Q: The target is a putative lumazine-binding protein from Burkholderiales.

Target sequence: MSFNKNINSIADYEEVKTVIEKGYLKGAIEGNFDLVMTTFHPDATMYGYSEGSLTSGSIRNLADYIEQFGPSKNMTTRIDVLSMTPTTATVRIELENAACGKNYTDYHQLIKLDGKWKVVSKLFHMYD

Starting minibinder sequence: GKEEQERALEKDFEKMLEEGQRFVANNADDEEEIEGFAQRQGKHYRKVARKVRGAGALSEEEEEREQEAVKEKLFAYMKVLLAEKRAAQ

Backbone model:
Amino acid sequence: MSFNKNINSIADYEEVKTVIEKGYLKGAIEGNFDLVMTTFHPDATMYGYSEGSLTSGSIRNLADYIEQFGPSKNMTTRIDVLSMTPTTATVRIELENAACGKNYTDYHQLIKLDGKWKVVSKLFHMYD
Amino acid sequence: GKEEQERALEKDFEKMLEEGQRFVANNADDEEEIEGFAQRQGKHYRKVARKVRGAGALSEEEEEREQEAVKEKLFAYMKVLLAEKRAAQ
Repeated sequence: MSFNKNINSIADYEEVKTVIEKGYLKGAIEGNFDLVMTTFHPDATMYGYSEGSLTSGSIRNLADYIEQFGPSKNMTTRIDVLSMTPTTATVRIELENAACGKNYTDYHQLIKLDGKWKVVSKLFHMYD
Repeated sequence: GKEEQERALEKDFEKMLEEGQRFVANNADDEEEIEGFAQRQGKHYRKVARKVRGAGALSEEEEEREQEAVKEKLFAYMKVLLAEKRAAQ
């Protein structure tokens, strides 16, 4: 019989938030795709609608976004860790005033790989 | 047909004007930033136009001229918006 392992470490919660803050969010704010990718697994995917059209497939679609719109220099963000286990996490991110001028809600799924947290899936909603 | 393609590109440019307006309102501090934004939109338009028209529909020189024309039009519009924003402050 397997028991739920203990995930009560505050350090584990802070690690997940830090990975997202220092890679994805900082990279988006600076317009630095290489920094964004430090948060993501290279095979990570993303899905969401942009003005009625589905963005789907590789997380590398973020490179096209950054190339088109540049830095999200005035974007503000909030991270909510919704659930964790010792090896997985689900995170919701609110993003206001992205480079394109829109607000978003992101859902990120993370895995702990070789002692490091990486996002493997991004699901997003773009607000009008 | 050609008419449908040009209509799609006009719609894309109209969307680009809206994006430029939001950029000026929310993000731009100076002309250098709006020129950089306009330059990125010109490059994006070239990609969209190639998808809409098909590869090889225009020569590279024709594409470059169109890219620069799009950039210049958007930049000019955004300069007006930036000036209006500054006057209102």

A: All the structures and changes in binding discussed here are predictions, not measurements.

Q: The first trial makes E33Y and R40T, both in the binder's second helix. What happens?

A: The pair is predicted to be very harmful. In the starting design, binder Glu33 forms a salt bridge with target Lys73, and binder Arg40 lies against target Gln68, Phe69 and Gly70. Tyrosine lacks the charge for that bridge and threonine lacks arginine's reach, so either could matter. The variant has no reliable placement on the target, leaving its contacts unknown.

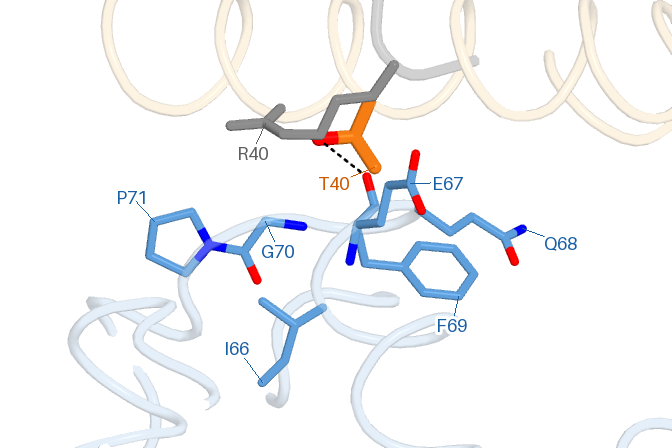
R40T is shown with the old side chain in gray, the new one in orange, and target residues Ile66 to Pro71 in blue. Throughout, dashed lines are the polar contacts of just the one model drawn; the text follows the consensus of the predictions, so the two can differ.

Q: What about R22K in the first helix, with D29T in the loop after it?

A: These are also predicted to be very harmful. Binder Arg22 hydrogen-bonds to the backbone of target Cys100 and rests against Gly101 and Lys102, while binder Asp29 pairs with target Lys73. No dependable complex emerges after the edits. Lysine keeps the charge but may not reproduce arginine's hydrogen bonding, and threonine cannot form a salt bridge.

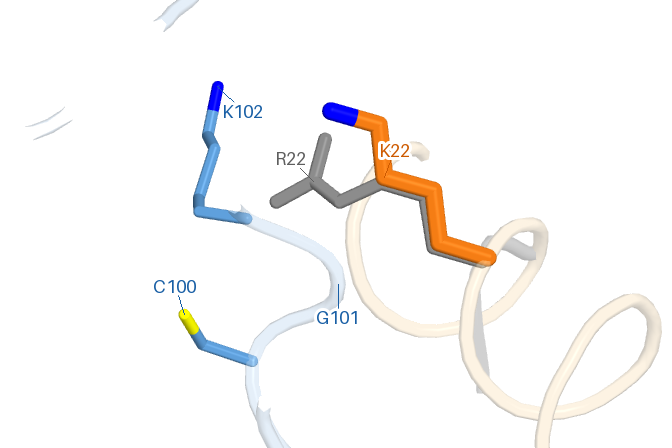
R22K appears beside target Cys100, Gly101 and Lys102.

Q: How does a leucine in each of those helices fare, with N26L and H44L?

A: The prediction is that they are very harmful. Binder Asn26 touches target Asn97 and bonds through its backbone to Asn74, and binder His44 hydrogen-bonds to target Gln68. Leucine's nonpolar side chain may suit these polar neighbours poorly, though the variant's position is too uncertain to tell.

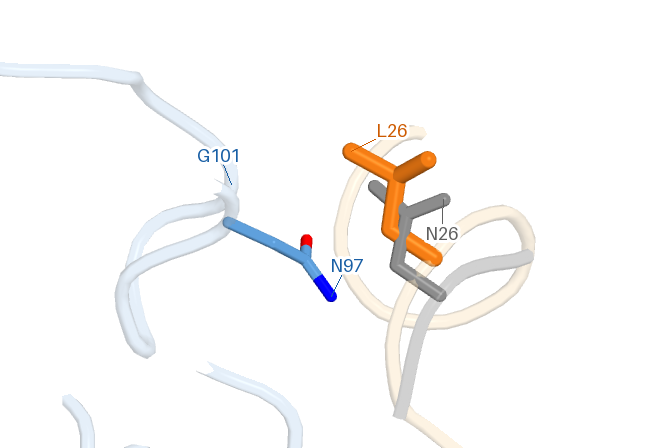
N26L is drawn with target Asn97 and Gly101.

Q: And E33R with Q41I, in the second helix?

A: This trial, too, is predicted to be very harmful, so the starting design stands. E33R puts a positive charge where the binder had an acid facing target Lys73. Q41I removes the amide that hydrogen-bonds to the backbone of target Gln68. Both are plausible causes, but there is no trustworthy new arrangement to inspect.

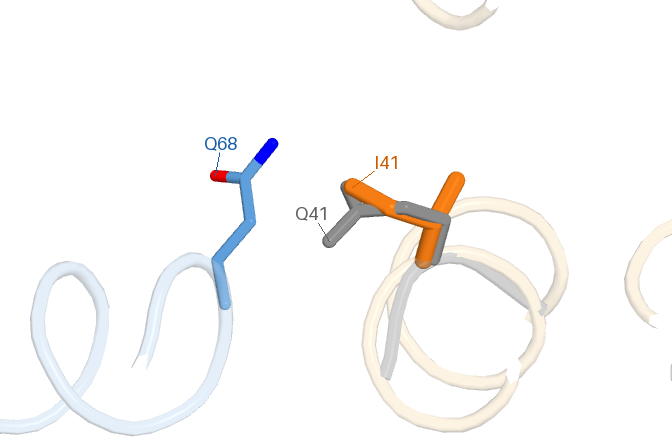
Q41I is shown near target Gln68, with the variant laid onto the earlier design's pose.

Q: What does D12L, in the first helix, do alone?

A: It is predicted to be helpful and gives a new best design so far. Neither aspartate nor leucine at binder position 12 keeps a lasting contact with the target, so the contacts don't explain the gain. Leucine favors helices more than aspartate does and might steady the binder itself.

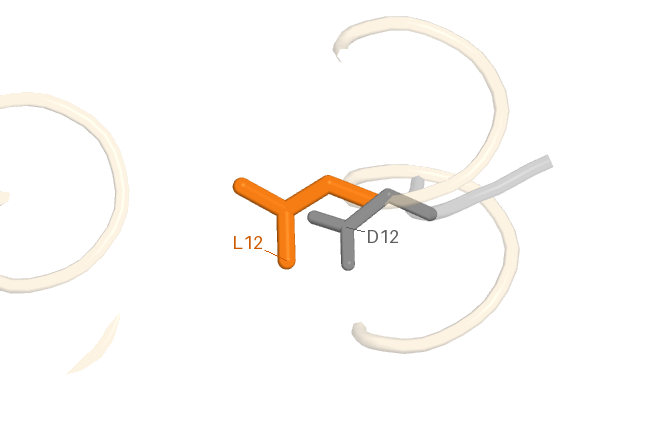
D12L is shown with no target residue close enough to be drawn.

Q: On that design, what comes of G20I and N26R in the first helix?

A: Together they are predicted to be helpful, and both carry forward. Binder Arg26 keeps the contacts with target Asn74 and Asn97 and adds a hydrogen bond to the backbone of target Gly101. Next door, binder Asn27 gains a hydrogen bond to target Asn97. Arginine's length probably suits reaching this loop. Position 20 has no stable target contact before or after, but replacing glycine may firm up the helix, so neither edit can take sole credit.

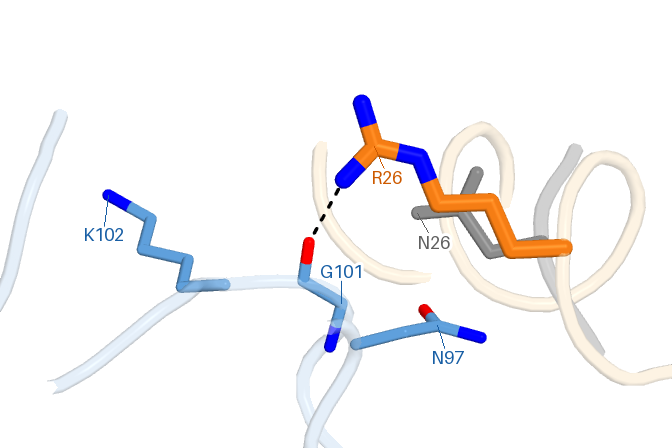
N26R is seen with target Asn97, Gly101 and Lys102.

Q: Suppose the same positions get I20L and R26N?

A: That is predicted to be very harmful. Binder Asn26 makes backbone hydrogen bonds to target Asn74 and Asn97, but the bond to Gly101 disappears, as does one between binder Asn27 and target Asn74. This fits a useful role for Arg26, although Leu20, still without lasting target contact, could contribute to the loss. Ile20 and Arg26 stay.

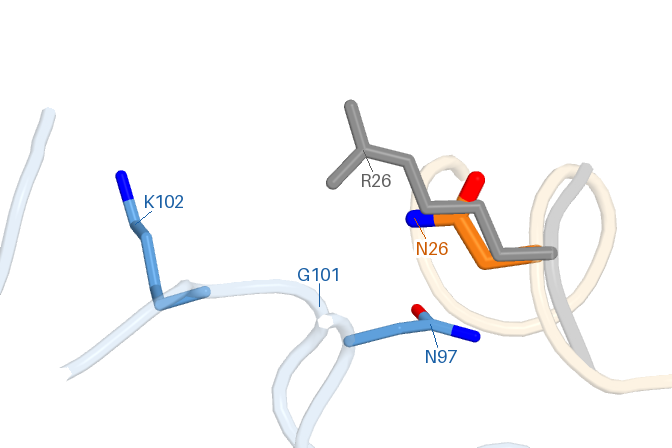
R26N is pictured alongside target Asn97, Gly101 and Lys102.

Q: How about R22I in the first helix and H44F in the second?

A: The combination is predicted to be harmful. Binder Ile22 still touches target Gly101 but gives up the hydrogen bond to Cys100 and the contact with Lys102. Binder Phe44 sits against target Gln68, much as histidine does in the best design so far. The lost contacts may outweigh any relief from removing a positive charge near Lys102.

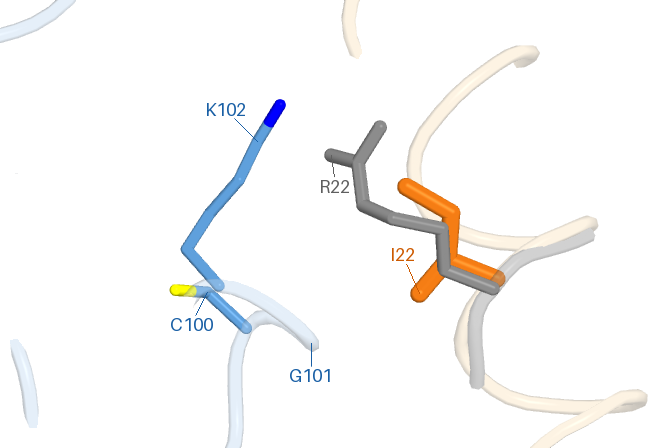
R22I is displayed with target Cys100, Gly101 and Lys102.

Q: What follows from Q41N and H44Y, about a helical turn apart?

A: They are predicted to be harmful. Binder Asn41 preserves glutamine's hydrogen bonding to target Gln68, Tyr44 still leans on that residue, and binder Asn27 even gains a bond to the backbone of target Ala99. The contacts don't account for the decline.

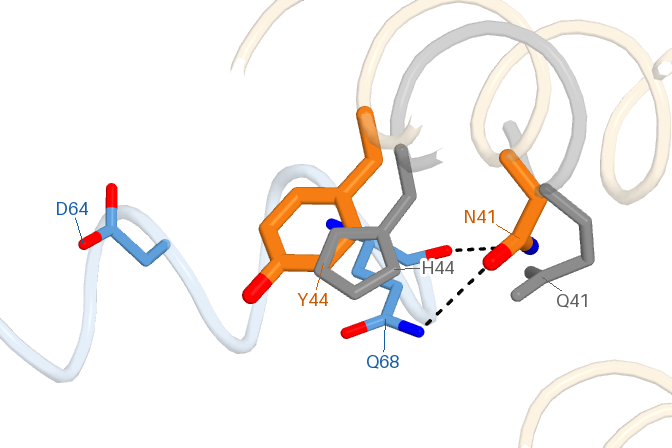
Q41N and H44Y are shown with target Asp64 and Gln68.

Q: What if E19R in the first helix is paired with K47F in the second?

A: The effect is predicted to be very harmful. Binder Arg19 stays against target Phe69 and gains a salt bridge with Glu51. However, binder Lys47's bridge to target Glu67 is gone, and Phe47 finds no steady partner. The lost bridge may be worth more than the new one, though the trial doesn't separate the edits.

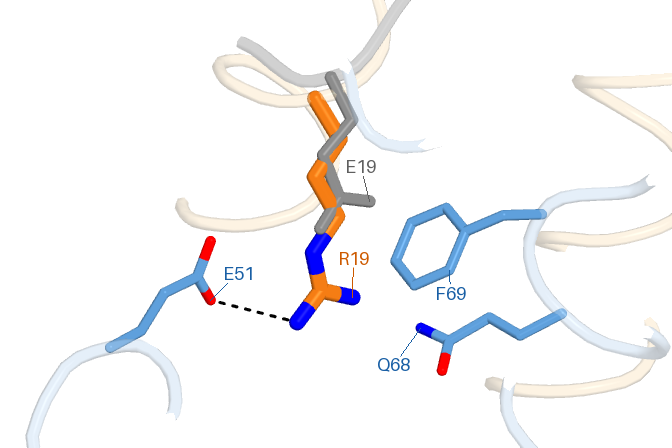
E19R appears with target Glu51, Gln68 and Phe69.

Q: And R26Y in the first helix, with Q41R in the second?

A: Those edits are predicted to be very harmful. They replace binder side chains that hydrogen-bond to the target's backbone, Arg26 at Gly101 and Gln41 at Gln68. Such bonds depend on length and direction, which the replacements may not match, but the variant cannot be placed with confidence.

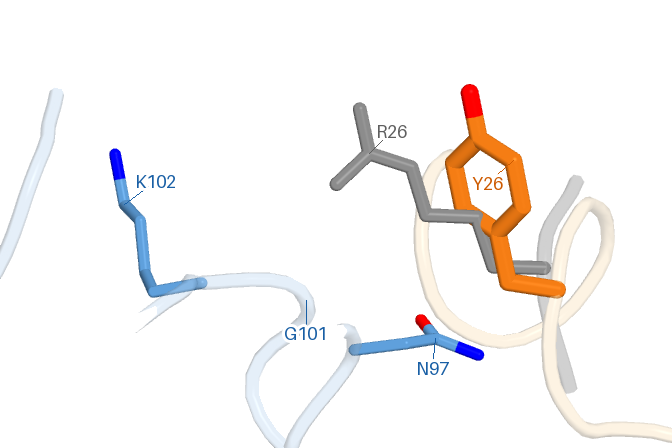
R26Y is drawn beside target Asn97, Gly101 and Lys102.

Q: How do K11E and E19D, both in the first helix, turn out?

A: They are predicted to be helpful, and both join the best design so far. Binder position 11 has no persistent target contact either way. Binder Asp19 touches target Phe69 as glutamate did, and sits near the like charge of Glu51, which would ordinarily be unfavorable. The contacts offer no explanation for the gain, and either edit could be responsible.

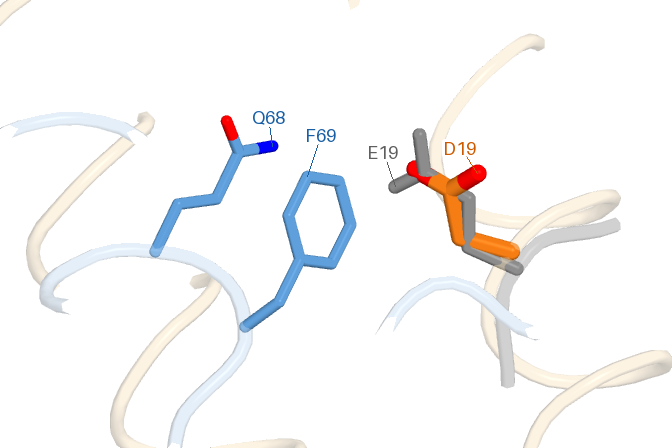
E19D is seen next to target Gln68 and Phe69.

Q: From there, what do F37I and Q41E do in the second helix?

A: They are predicted to be very harmful. Binder Phe37 rests against target Phe69, an aromatic pairing that isoleucine may imitate poorly. At binder position 41, charged glutamate cannot donate the hydrogen bond that glutamine offers the backbone of target Gln68. These are inferences, since the new binding arrangement is unresolved.

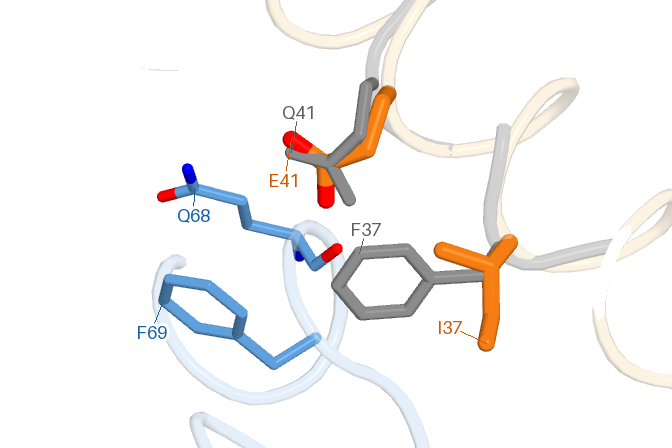
Q41E and F37I are shown with target Gln68 and Phe69, the variant superimposed on the earlier design's pose.

Q: What about F23L in the first helix and R40L in the second?

A: This pair is predicted to be very harmful. Binder Phe23 only grazes target Ala99, whereas binder Arg40 hydrogen-bonds to the backbone of target Glu67 and lies along Gln68 and Gly70. Leucine's side chain cannot make that bond, but without a reliable complex or a separate trial, F23L cannot be cleared.

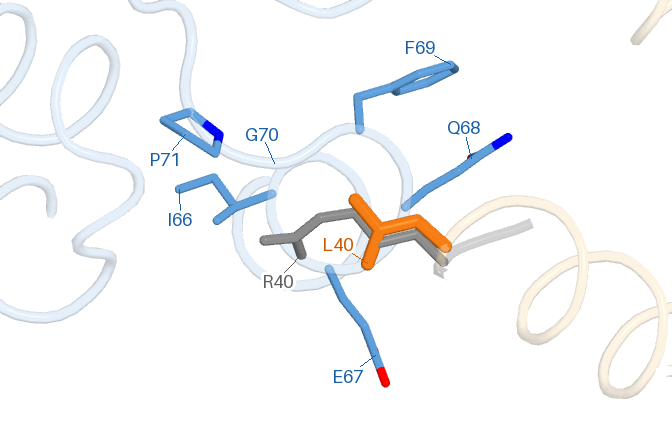
R40L is pictured with the target stretch from Ile66 to Pro71.

Q: How does the second helix take F37A with Q41L?

A: The edits are predicted to be very harmful, leaving no convincing fit to the target. Alanine removes the ring that meets target Phe69, and leucine removes the amide that bonds to target Gln68. As with F37I and Q41E, at least one of the original side chains seems important.

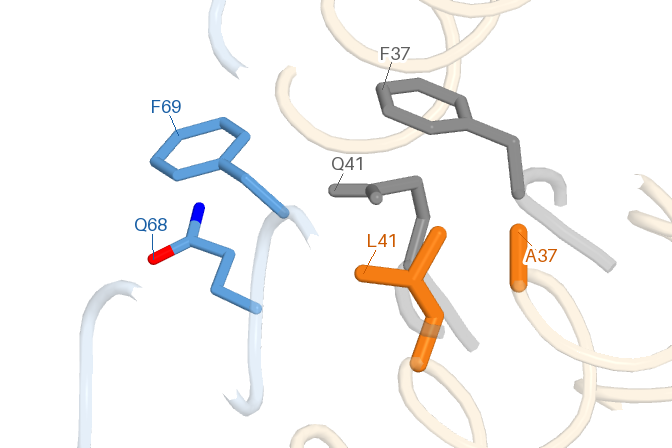
Q41L and F37A appear near target Gln68 and Phe69.

Q: What is the result of N27Y in the first helix with R40E in the second?

A: It is predicted to be very harmful. Binder Asn27 hydrogen-bonds to target Asn74 and Asn97, and through its backbone to Lys73, a network that bulky tyrosine may disrupt. R40E swaps the binder's hydrogen-bond donor to target Glu67 for an acid that could repel it. Where the variant would sit is unclear.

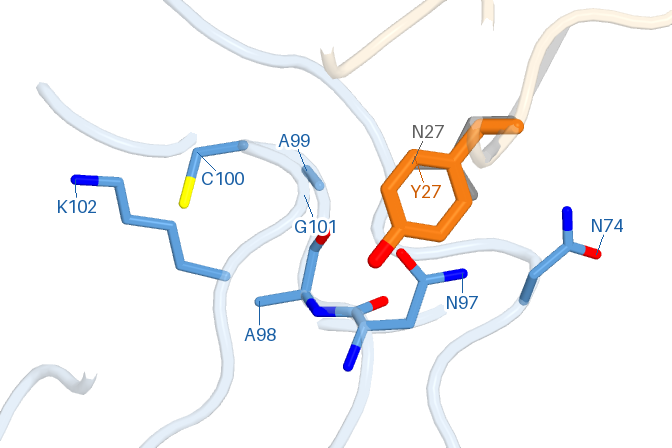
N27Y is shown with target Asn74 and Asn97 to Lys102, the variant overlaid on the earlier design's pose.

Q: And F23M in the first helix, with K47I in the second?

A: That combination is predicted to be very harmful. Binder Met23 makes new contact with target Phe69 and Cys100, and binder Asn27 trades its bond to target Asn74 for one to the backbone of Ala99. Meanwhile, target Glu67 loses both its salt bridge to binder Lys47 and its backbone bond to binder Arg40. The added packing apparently fails to make up for those polar contacts.

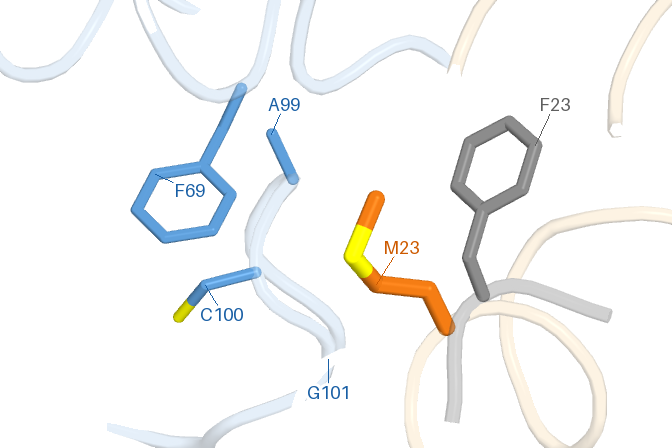
F23M is drawn with target Phe69, Ala99, Cys100 and Gly101.

Q: Which design is best overall?

A: The one carrying K11E, D12L, E19D, G20I and N26R. It is predicted to be far better than the start, with a confidently modelled interface.

Final sequence: GKEEQERALEELFEKMLEDIQRFVARNADDEEEIEGFAQRQGKHYRKVARKVRGAGALSEEEEEREQEAVKEKLFAYMKVLLAEKRAAQ

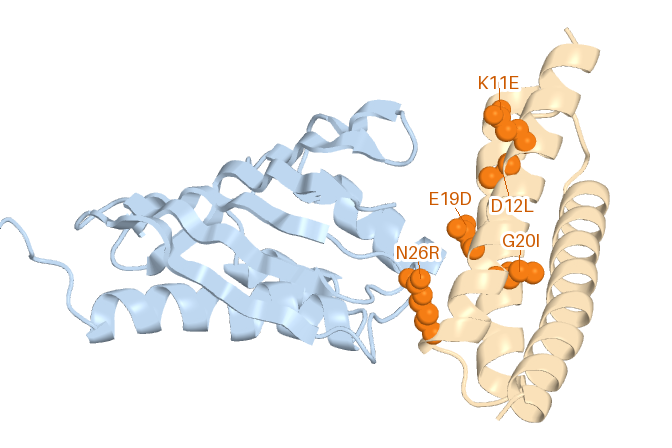
The whole final complex is shown with the target in pale blue, the binder in pale orange, and side chains that differ from the start as orange spheres.

Q: So what does this target want from a binder?

A: The predictions favor a largely polar interface around an aromatic contact, binder Phe37 against target Phe69. On the binder's first helix, they favor arginines at 22 and 26, which reach the target backbone at Cys100 and Gly101, and a small amide at 27 for target Asn74 and Asn97. Binder acids at 29 and 33 complement target Lys73. On the second helix, Arg40 and Gln41 bond to the backbone of target Glu67 and Gln68, His44 rests on Gln68, and Lys47 supplies a positive charge for Glu67.

Away from the contacts, the predictions favor binder Leu12, the only edit tried alone. Ile20 is supported only together with Arg26, and Glu11 only together with Asp19. The losses all come from paired edits too, so each position's role is inferred. With that caution, the predictions favor keeping the Phe37 ring and avoiding hydrophobic or oppositely charged replacements for the side chains that form hydrogen bonds and salt bridges, even when a companion edit adds a contact elsewhere.